# Design review: a minibinder against an Oceanispirochaeta FHA domain-containing protein

A tryptophan on a β-strand marks this site on the FHA domain-containing protein from Oceanispirochaeta, and the 71-residue starting minibinder gathers several hydrophobic side chains around its ring. All structures and outcomes here come from comparing computed complexes, not from measurement.

Target sequence: MQKTKWFLEGLIKGDSRWNIPIDKGETQIGRSTECDLILQAPSVSRIHGIIKIFADGVYLKDLGSRNGTYINGVRIVDEKKLSINDIIRFGELEFCLRELEEEDEKTQIDMEKQQETDFIRLYGLSSREEEVLYLLIKGLKTKEIARRLFISQGTAKNHVLSIYTKTDCHSRIEIARKYQDF

Starting binder: MEEELIFRDGDNFLSILYKDGKLYVDFIEDGKRVLDKEPAEEVYKNKEKYKKILGDFFEKLEMVIKNILNQ

Predicted complex (target, then binder):
Amino acid sequence: MQKTKWFLEGLIKGDSRWNIPIDKGETQIGRSTECDLILQAPSVSRIHGIIKIFADGVYLKDLGSRNGTYINGVRIVDEKKLSINDIIRFGELEFCLRELEEEDEKTQIDMEKQQETDFIRLYGLSSREEEVLYLLIKGLKTKEIARRLFISQGTAKNHVLSIYTKTDCHSRIEIARKYQDF
Amino acid sequence: MEEELIFRDGDNFLSILYKDGKLYVDFIEDGKRVLDKEPAEEVYKNKEKYKKILGDFFEKLEMVIKNILNQ
Repeated sequence: MQKTKWFLEGLIKGDSRWNIPIDKGETQIGRSTECDLILQAPSVSRIHGIIKIFADGVYLKDLGSRNGTYINGVRIVDEKKLSINDIIRFGELEFCLRELEEEDEKTQIDMEKQQETDFIRLYGLSSREEEVLYLLIKGLKTKEIARRLFISQGTAKNHVLSIYTKTDCHSRIEIARKYQDF
Repeated sequence: MEEELIFRDGDNFLSILYKDGKLYVDFIEDGKRVLDKEPAEEVYKNKEKYKKILGDFFEKLEMVIKNILNQ
């Protein structure tokens, strides 16, 4: 049975966003309670579209919607393969296709988790800062960190700045070296 | 304002309502309301309890609410 790999990121008000897992082989989308993912928006048809997951990727098909289904601003008429970070729109409701990142090997994870826990405790980092630190030391830039954690770039920058302040570091290279030498 | 996200599997429905900065959870199992506007914070605090109630829906719910509640 295939592990959940994909989700749709949608904007709600403010900086909060829906993280909608797509983990079925087929997910029918629409306003009808017959659909698998039910979106209660006037611009969404009762039976609007379907997302299909195959071994080679994720596909999107419009099911005769009134207002259309779009990939990156282009209305689709045939089934289309999706790419990560595609902007998908059902009527006026817009989402971004994201990929869940799986953990690396268990042995590597066990050692990194112990070191990370001790480092977090020493410098008084919050749980959110812990998540940001992990991505920061792997070399992700603030924009990529924001995308991975489903937060705004501004929020991610604030977390990065807080980490630098708490650890008395001034760059990603410096924090990565301090963590490595810990 | 409010927004609602609903997942269906067969006759079972998981509803997640965003209202005034807060999240609430409804769950309908075989036509019966099992959770009625349960605060998502309670669900997140009591994972073992709600995993039993929600079954396969729990992982969906956890993914949806994690980012919002961890702010």

That tryptophan is target Trp18. The binder's first strand pairs with the target backbone at Asp36 and Ile38, while its third helix lies across target Ile12, Trp18 and Pro21. Each variant is compared with its parent, the best design so far.

## p.Ile6Phe and p.Leu23Phe

With p.Ile6Phe and p.Leu23Phe, the binder is predicted to end up binding far worse. Binder Phe6 keeps the backbone pairing with target Ile38 and adds Gln40, while binder Phe23 stays on target Trp18 and adds Ile12. These contacts do not explain the loss, though larger rings could strain the packing. The starting design remains the parent.

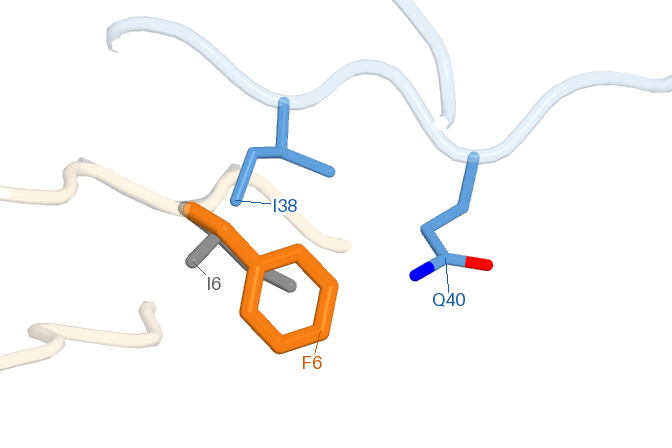
The p.Ile6Phe site with target Ile38 and Gln40, showing the old side chain in gray, the new in orange and target residues in blue. Only one of the repeated predictions is pictured each time, with dashes for its possible hydrogen bonds; the text counts only contacts that most of the models share.

## p.Glu2Leu and p.Met63Phe

The modelled grip of the p.Glu2Leu and p.Met63Phe variant is tighter than before. Binder Glu2 has no stable partner, whereas Leu2 makes a backbone hydrogen bond to target Trp18 and settles among Trp18, Leu39, Leu93 and Phe95. Binder Phe63 keeps methionine's target neighbours: Phe7, Asn19, Pro21 and Leu100. Greater hydrophobic burial plausibly outweighs contacts lost by binder Glu3 and Asp9. Both mutations carry forward.

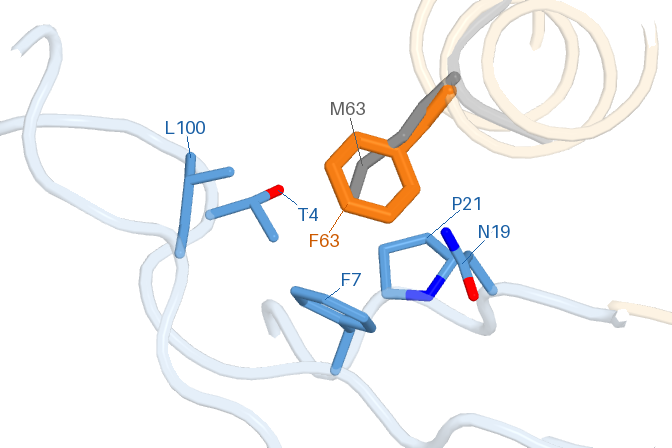
The p.Met63Phe site with target Phe7, Asn19, Pro21 and Leu100, the old binder superimposed on the new pose.

## p.Phe7Asn and p.Lys66Asn

For p.Phe7Asn with p.Lys66Asn, the predicted outcome is a large loss of affinity. Binder Phe7 covers target Ile20, Pro21 and Leu37, but the small, polar asparagine only grazes that area. Binder position 66 has no lasting contact either way, so uncovering the hydrophobic patch is the likelier cause. The parent stays.

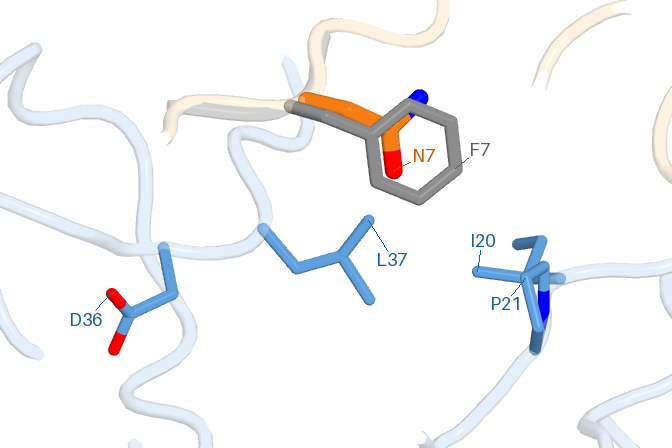
The p.Phe7Asn site with target Ile20, Pro21, Asp36 and Leu37.

## p.Leu2Glu and p.Leu69Phe

The computed effect of p.Leu2Glu and p.Leu69Phe on binding, judged against the parent, is a reduction. Binder Glu2 gives up leucine's hydrophobic pocket, presumably because burying a charge is costly, and the pose shifts. Binder Phe69 only brushes target Gln114 and Arg121. Binder Glu3 and Asp9 recover contacts, but neither mutation is kept.

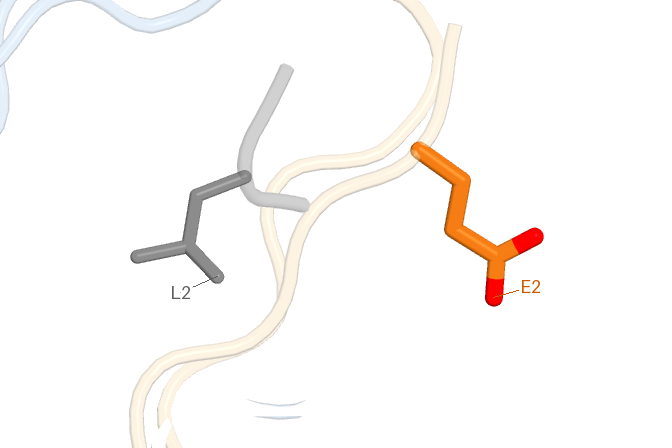
The p.Leu2Glu site, the old binder superimposed on the new pose, with no target residue near enough to draw.

## p.Arg8His and p.Phe63Leu

Under p.Arg8His and p.Phe63Leu, predicted binding moves downward. Binder His8 keeps the backbone pairing but lacks arginine's salt bridge to target Asp36 and hydrogen bond to the Glu34 backbone. Binder Leu63 loses target Phe7 and Asn19. Either shorter reach could be responsible, and the parent stands.

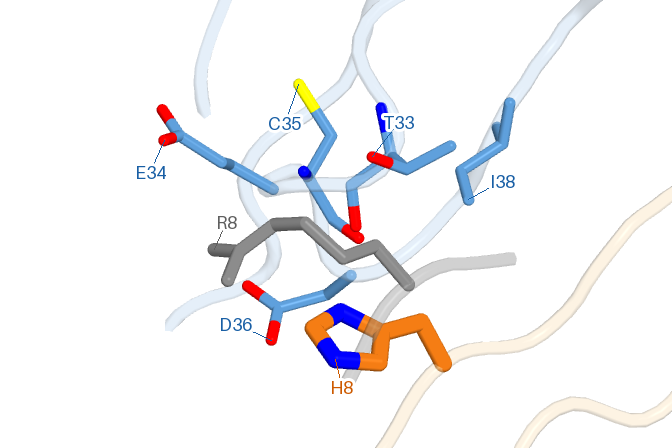
The p.Arg8His site with target Thr33, Glu34, Cys35 and Asp36.

## p.Leu2Lys and p.Phe63Ile

As for p.Leu2Lys and p.Phe63Ile, the binder is expected to bind worse. Charged binder Lys2 leaves the pocket and merely skims target Lys13, while binder Ile63 retains only target Pro21 and Leu100. The pose shifts, and binder Leu23 comes off target Trp18. Both mutations appear to sacrifice hydrophobic contact, and both are dropped.

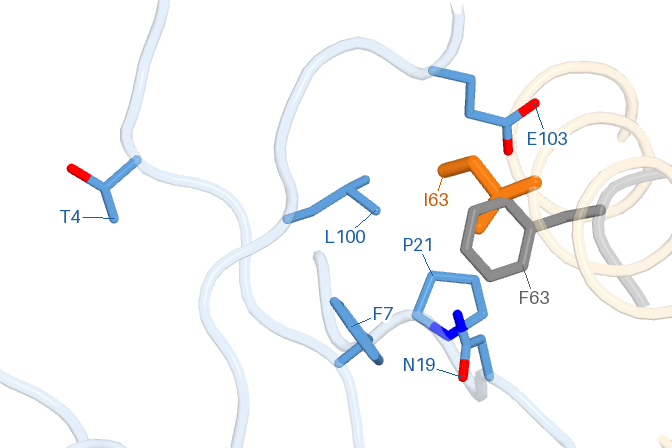
The p.Phe63Ile site with target Phe7, Asn19, Pro21 and Leu100.

## p.Phe58Trp and p.Val64Phe

The p.Phe58Trp and p.Val64Phe variant's predicted grip is far looser than before. Binder position 58 has no steady target partner in either form. Binder Phe64 adds target Asn19 to valine's Trp18 contact, but binder Leu23 loses that tryptophan. Crowding there is one possible cause, and disturbance of the binder's fold by Trp58 is another. The parent is unchanged.

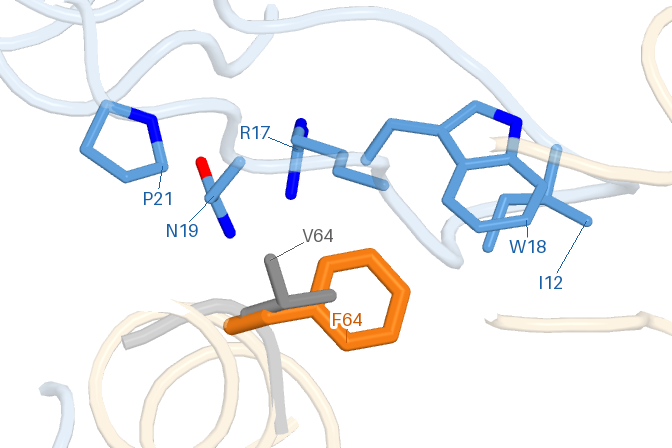
The p.Val64Phe site with target Ile12, Trp18, Asn19 and Pro21.

## p.Leu5Ile and p.Asp26Ser

The modelled effect of p.Leu5Ile and p.Asp26Ser on binding is an improvement over the parent. Binder Ile5 holds target Trp18 and Ile20 but loses Leu37, and binder position 26 stays off the interface, so the contacts do not explain the gain. Isoleucine and serine generally suit strands better than the residues they replace, which might help. Both mutations join the parent.

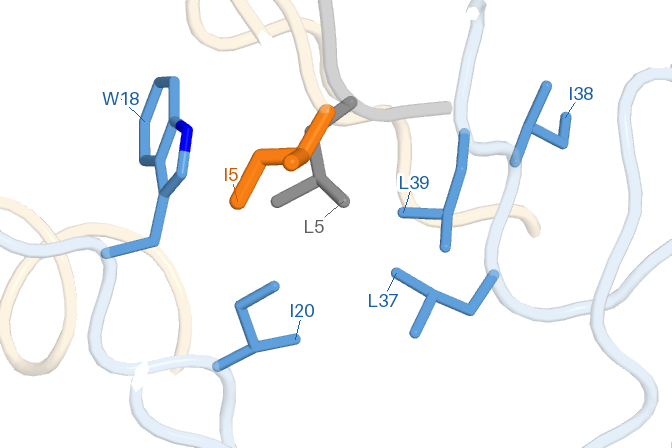
The p.Leu5Ile site with target Trp18, Ile20 and Leu37.

## p.Leu2Met and p.Ile68Glu

For p.Leu2Met with p.Ile68Glu, the direction of predicted binding is steeply downward. Binder Met2 occupies leucine's pocket but loses the backbone hydrogen bond to target Trp18. Binder Glu68 trades hydrophobic contact with target Ile12 for a hydrogen bond to Ser16, possibly a poor return for desolvating a carboxylate. Neither mutation advances.

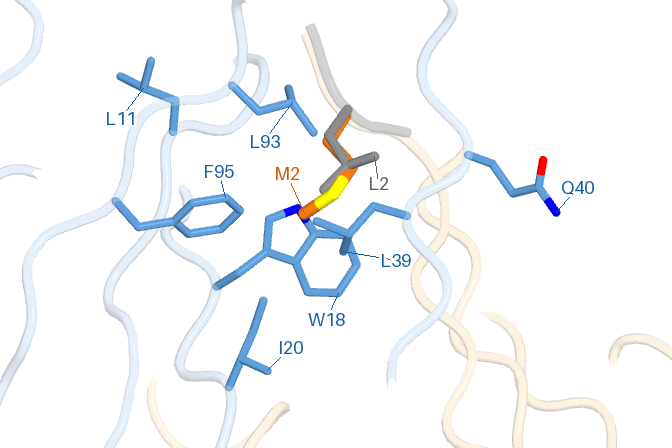
The p.Leu2Met site with target Trp18, Leu39, Leu93 and Phe95.

## p.Arg8Leu and p.Ile68Asp

With p.Arg8Leu and p.Ile68Asp, the binder ends up with far worse predicted binding. No reliable pose emerges, so the new contacts are unknown. Leucine cannot supply binder Arg8's side-chain bonds to the target's Thr33–Asp36 loop, and aspartate seems a poor substitute for binder Ile68 against target Ile12. The parent is retained.

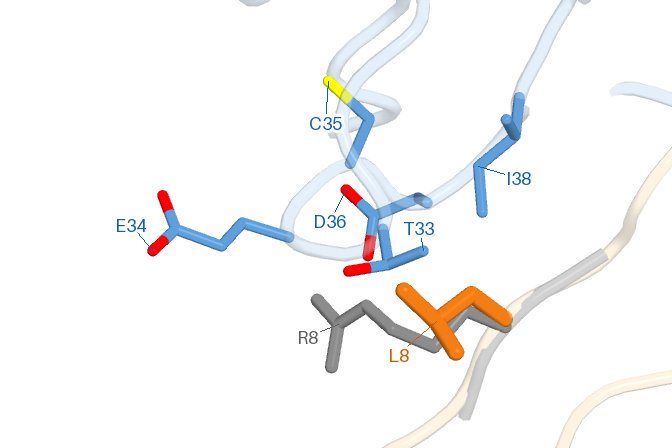
The p.Arg8Leu site with target Thr33 through Asp36, the variant superimposed on the parent's pose.

## p.Leu2Arg and p.Arg8Lys

The computed grip of the p.Leu2Arg and p.Arg8Lys variant is looser than the parent's. Binder Arg2 vacates the pocket. Binder Lys8 preserves the charge and backbone pairing, yet loses the salt bridge to target Asp36 and the hydrogen bonds to the Thr33, Glu34 and Cys35 backbone. This suggests the loop suits arginine's broad guanidinium group. Neither mutation is kept.

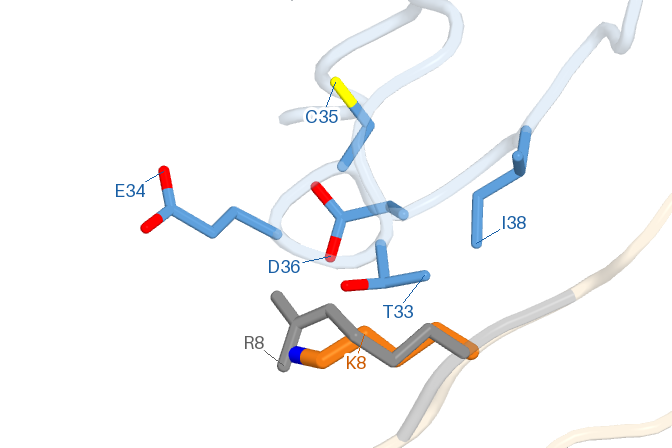
The p.Arg8Lys site with target Thr33, Glu34, Cys35 and Asp36.

## p.Asp9Glu and p.Ile68Lys

The predicted outcome for p.Asp9Glu with p.Ile68Lys is a loss of affinity. Binder Glu9 loses aspartate's faint contact with target Lys24, and binder Arg8 loses its backbone hydrogen bond to the same residue. Binder Lys68 leaves target Ile12 to bond with the Arg17 backbone, perhaps another unfavourable exchange of nonpolar for polar contact. The parent stays.

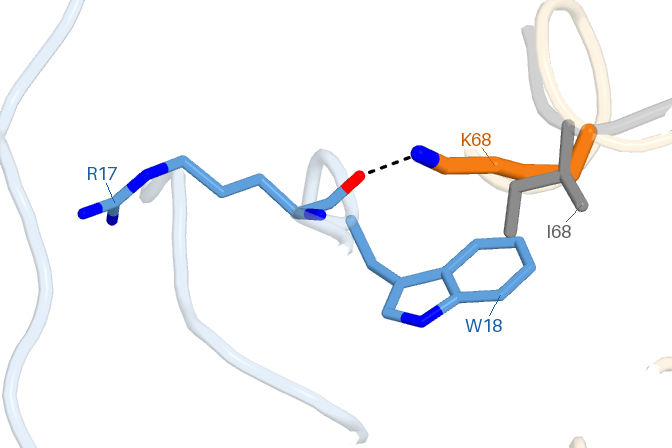
The p.Ile68Lys site with target Arg17 and Trp18, the old binder superimposed on the new pose.

## p.Ile5Glu and p.Ile68Val

The expected effect of p.Ile5Glu and p.Ile68Val on binding is a large reduction. The pose is too uncertain to assign contacts. A charge at binder position 5, facing target Trp18 and Ile20, seems more disruptive than trimming binder Ile68 beside target Ile12, though neither is tested alone. Both are set aside.

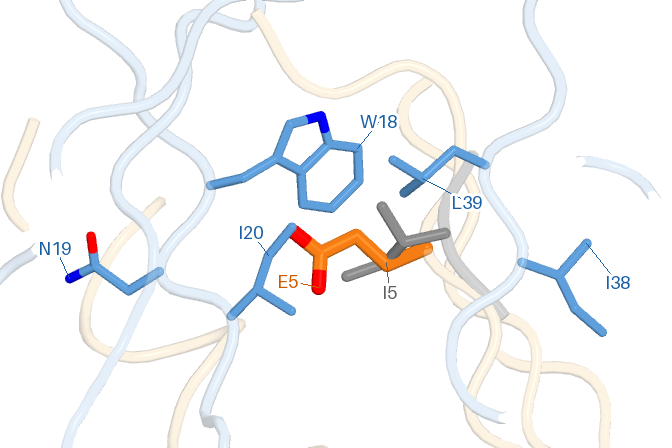
The p.Ile5Glu site with target Trp18 and Ile20, the variant superimposed on the parent's pose.

## p.Leu2Glu and p.Phe63Met

With p.Leu2Glu and p.Phe63Met, modelled binding heads downward. Binder Glu2 again leaves the pocket empty, and binder Met63 keeps target Phe7, Pro21 and Leu100 but loses Asn19. Binder Glu3 regains target Ile12 and Trp18, apparently without compensating. This reversion supports binder Leu2 and Phe63 as a pair, and both remain.

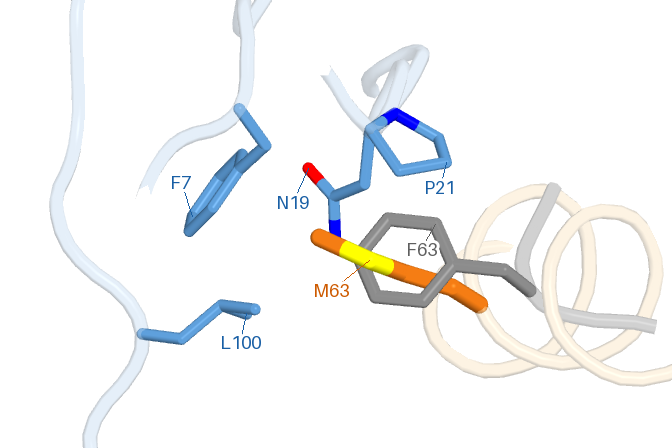
The p.Phe63Met site with target Phe7, Asn19, Pro21 and Leu100.

## p.Leu2Ile and p.Phe63Gln

As for p.Leu2Ile and p.Phe63Gln, the binder is predicted to bind worse. Binder Ile2 keeps leucine's contacts except target Phe95, while polar binder Gln63 touches only target Pro21. Thinner coverage of either hydrophobic patch could account for the result. The parent stands.

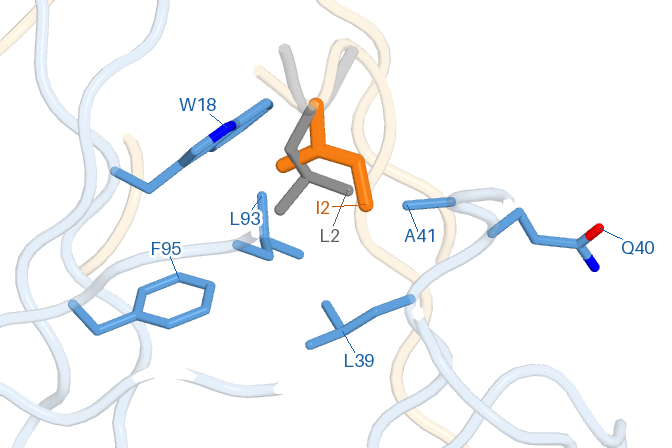
The p.Leu2Ile site with target Trp18, Leu39, Leu93 and Phe95.

## p.Arg8Leu and p.Asp9Asn

The p.Arg8Leu and p.Asp9Asn variant's modelled grip is much looser than before. Binder Leu8 still pairs with the target Asp36 backbone, but arginine's salt bridge and other hydrogen bonds vanish. Binder Asn9, like aspartate, only grazes target Lys24, which points to the missing arginine as the likelier cause. New contacts with target Gln40 bring no rescue, and both mutations are dropped.

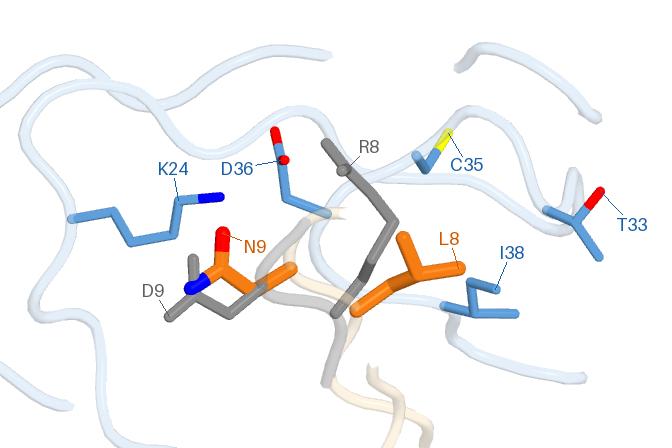
The p.Arg8Leu and p.Asp9Asn sites with target Lys24, Thr33 and Asp36, the old binder superimposed on the new pose.

## p.Arg8Tyr and p.Leu23Ile

For p.Arg8Tyr with p.Leu23Ile, the prediction is a loss of affinity. Binder Tyr8 rests against target Thr33, Asp36 and Ile38, keeping the backbone pairing but none of arginine's other polar bonds. Binder Ile23 loses target Trp18, and binder Phe13 loses target Thr33 and Ile38. Any of these losses may contribute, and the parent is unchanged.

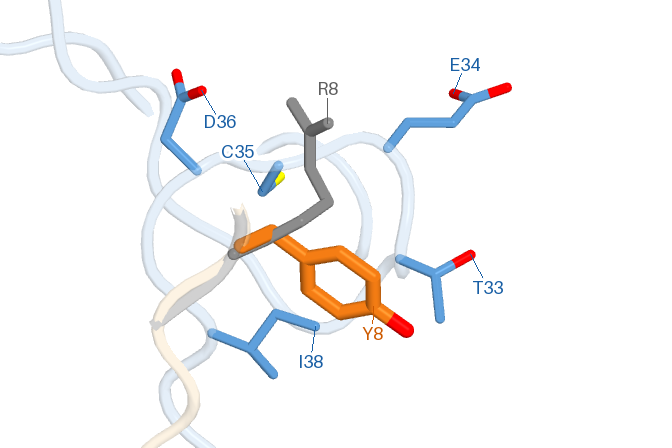
The p.Arg8Tyr site with target Thr33, Asp36 and Ile38.

## p.Glu3Arg and p.Ile5Leu

The computed effect of p.Glu3Arg and p.Ile5Leu on binding is about neutral. Binder position 3 only brushes target Trp18 with either charge. Binder Leu5 regains target Leu37, while binder Leu2 loses target Phe95. Unless the mutations offset each other, isoleucine has little advantage here, and the earlier gain may owe something to binder Ser26. The parent is kept.

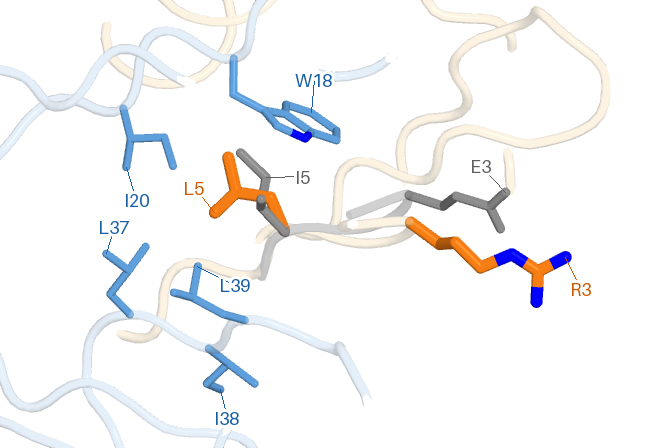
The p.Ile5Leu and p.Glu3Arg sites with target Trp18, Ile20 and Leu37.

## The design with p.Glu2Leu, p.Leu5Ile, p.Asp26Ser and p.Met63Phe

The best design overall has a confidently modelled interface and is predicted to bind far better than the starting binder.

Final binder: MLEEIIFRDGDNFLSILYKDGKLYVSFIEDGKRVLDKEPAEEVYKNKEKYKKILGDFFEKLEFVIKNILNQ

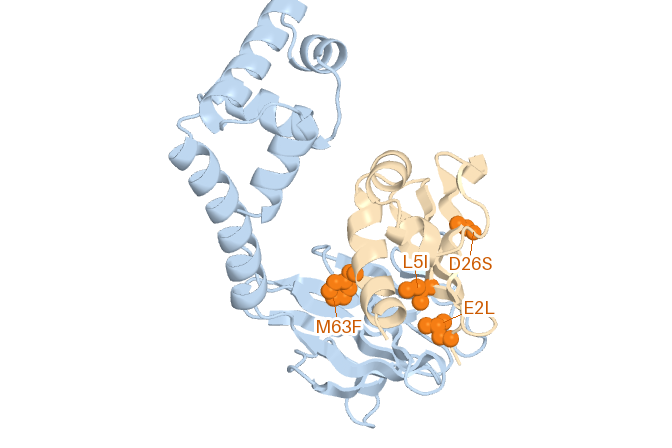
The whole final complex, with the target pale blue, the binder pale orange and side chains that differ from the start as orange spheres.

The predictions favour a binder strand paired with target Asp36 and Ile38, carrying arginine at position 8 to bond with the target's Thr33–Asp36 loop. They also favour hydrophobic cover: binder Leu2 in the pocket of target Trp18, Leu39, Leu93 and Phe95; binder Ile5 or Leu5 on target Trp18 and Ile20; and binder Phe7 over target Ile20, Pro21 and Leu37. On the helix, they prefer binder Phe63 against target Phe7, Asn19, Pro21 and Leu100, and binder Ile68 against target Ile12.

Because the mutations come in pairs, each single-position preference is an inference. Within that limit, the predictions argue against replacing binder Arg8, even with lysine, against charges at binder positions 2, 5 and 68, and against polar or smaller residues at 7 and 63. At binder positions 6, 23 and 64, they favour the existing isoleucine, leucine and valine over bulkier aromatic rings.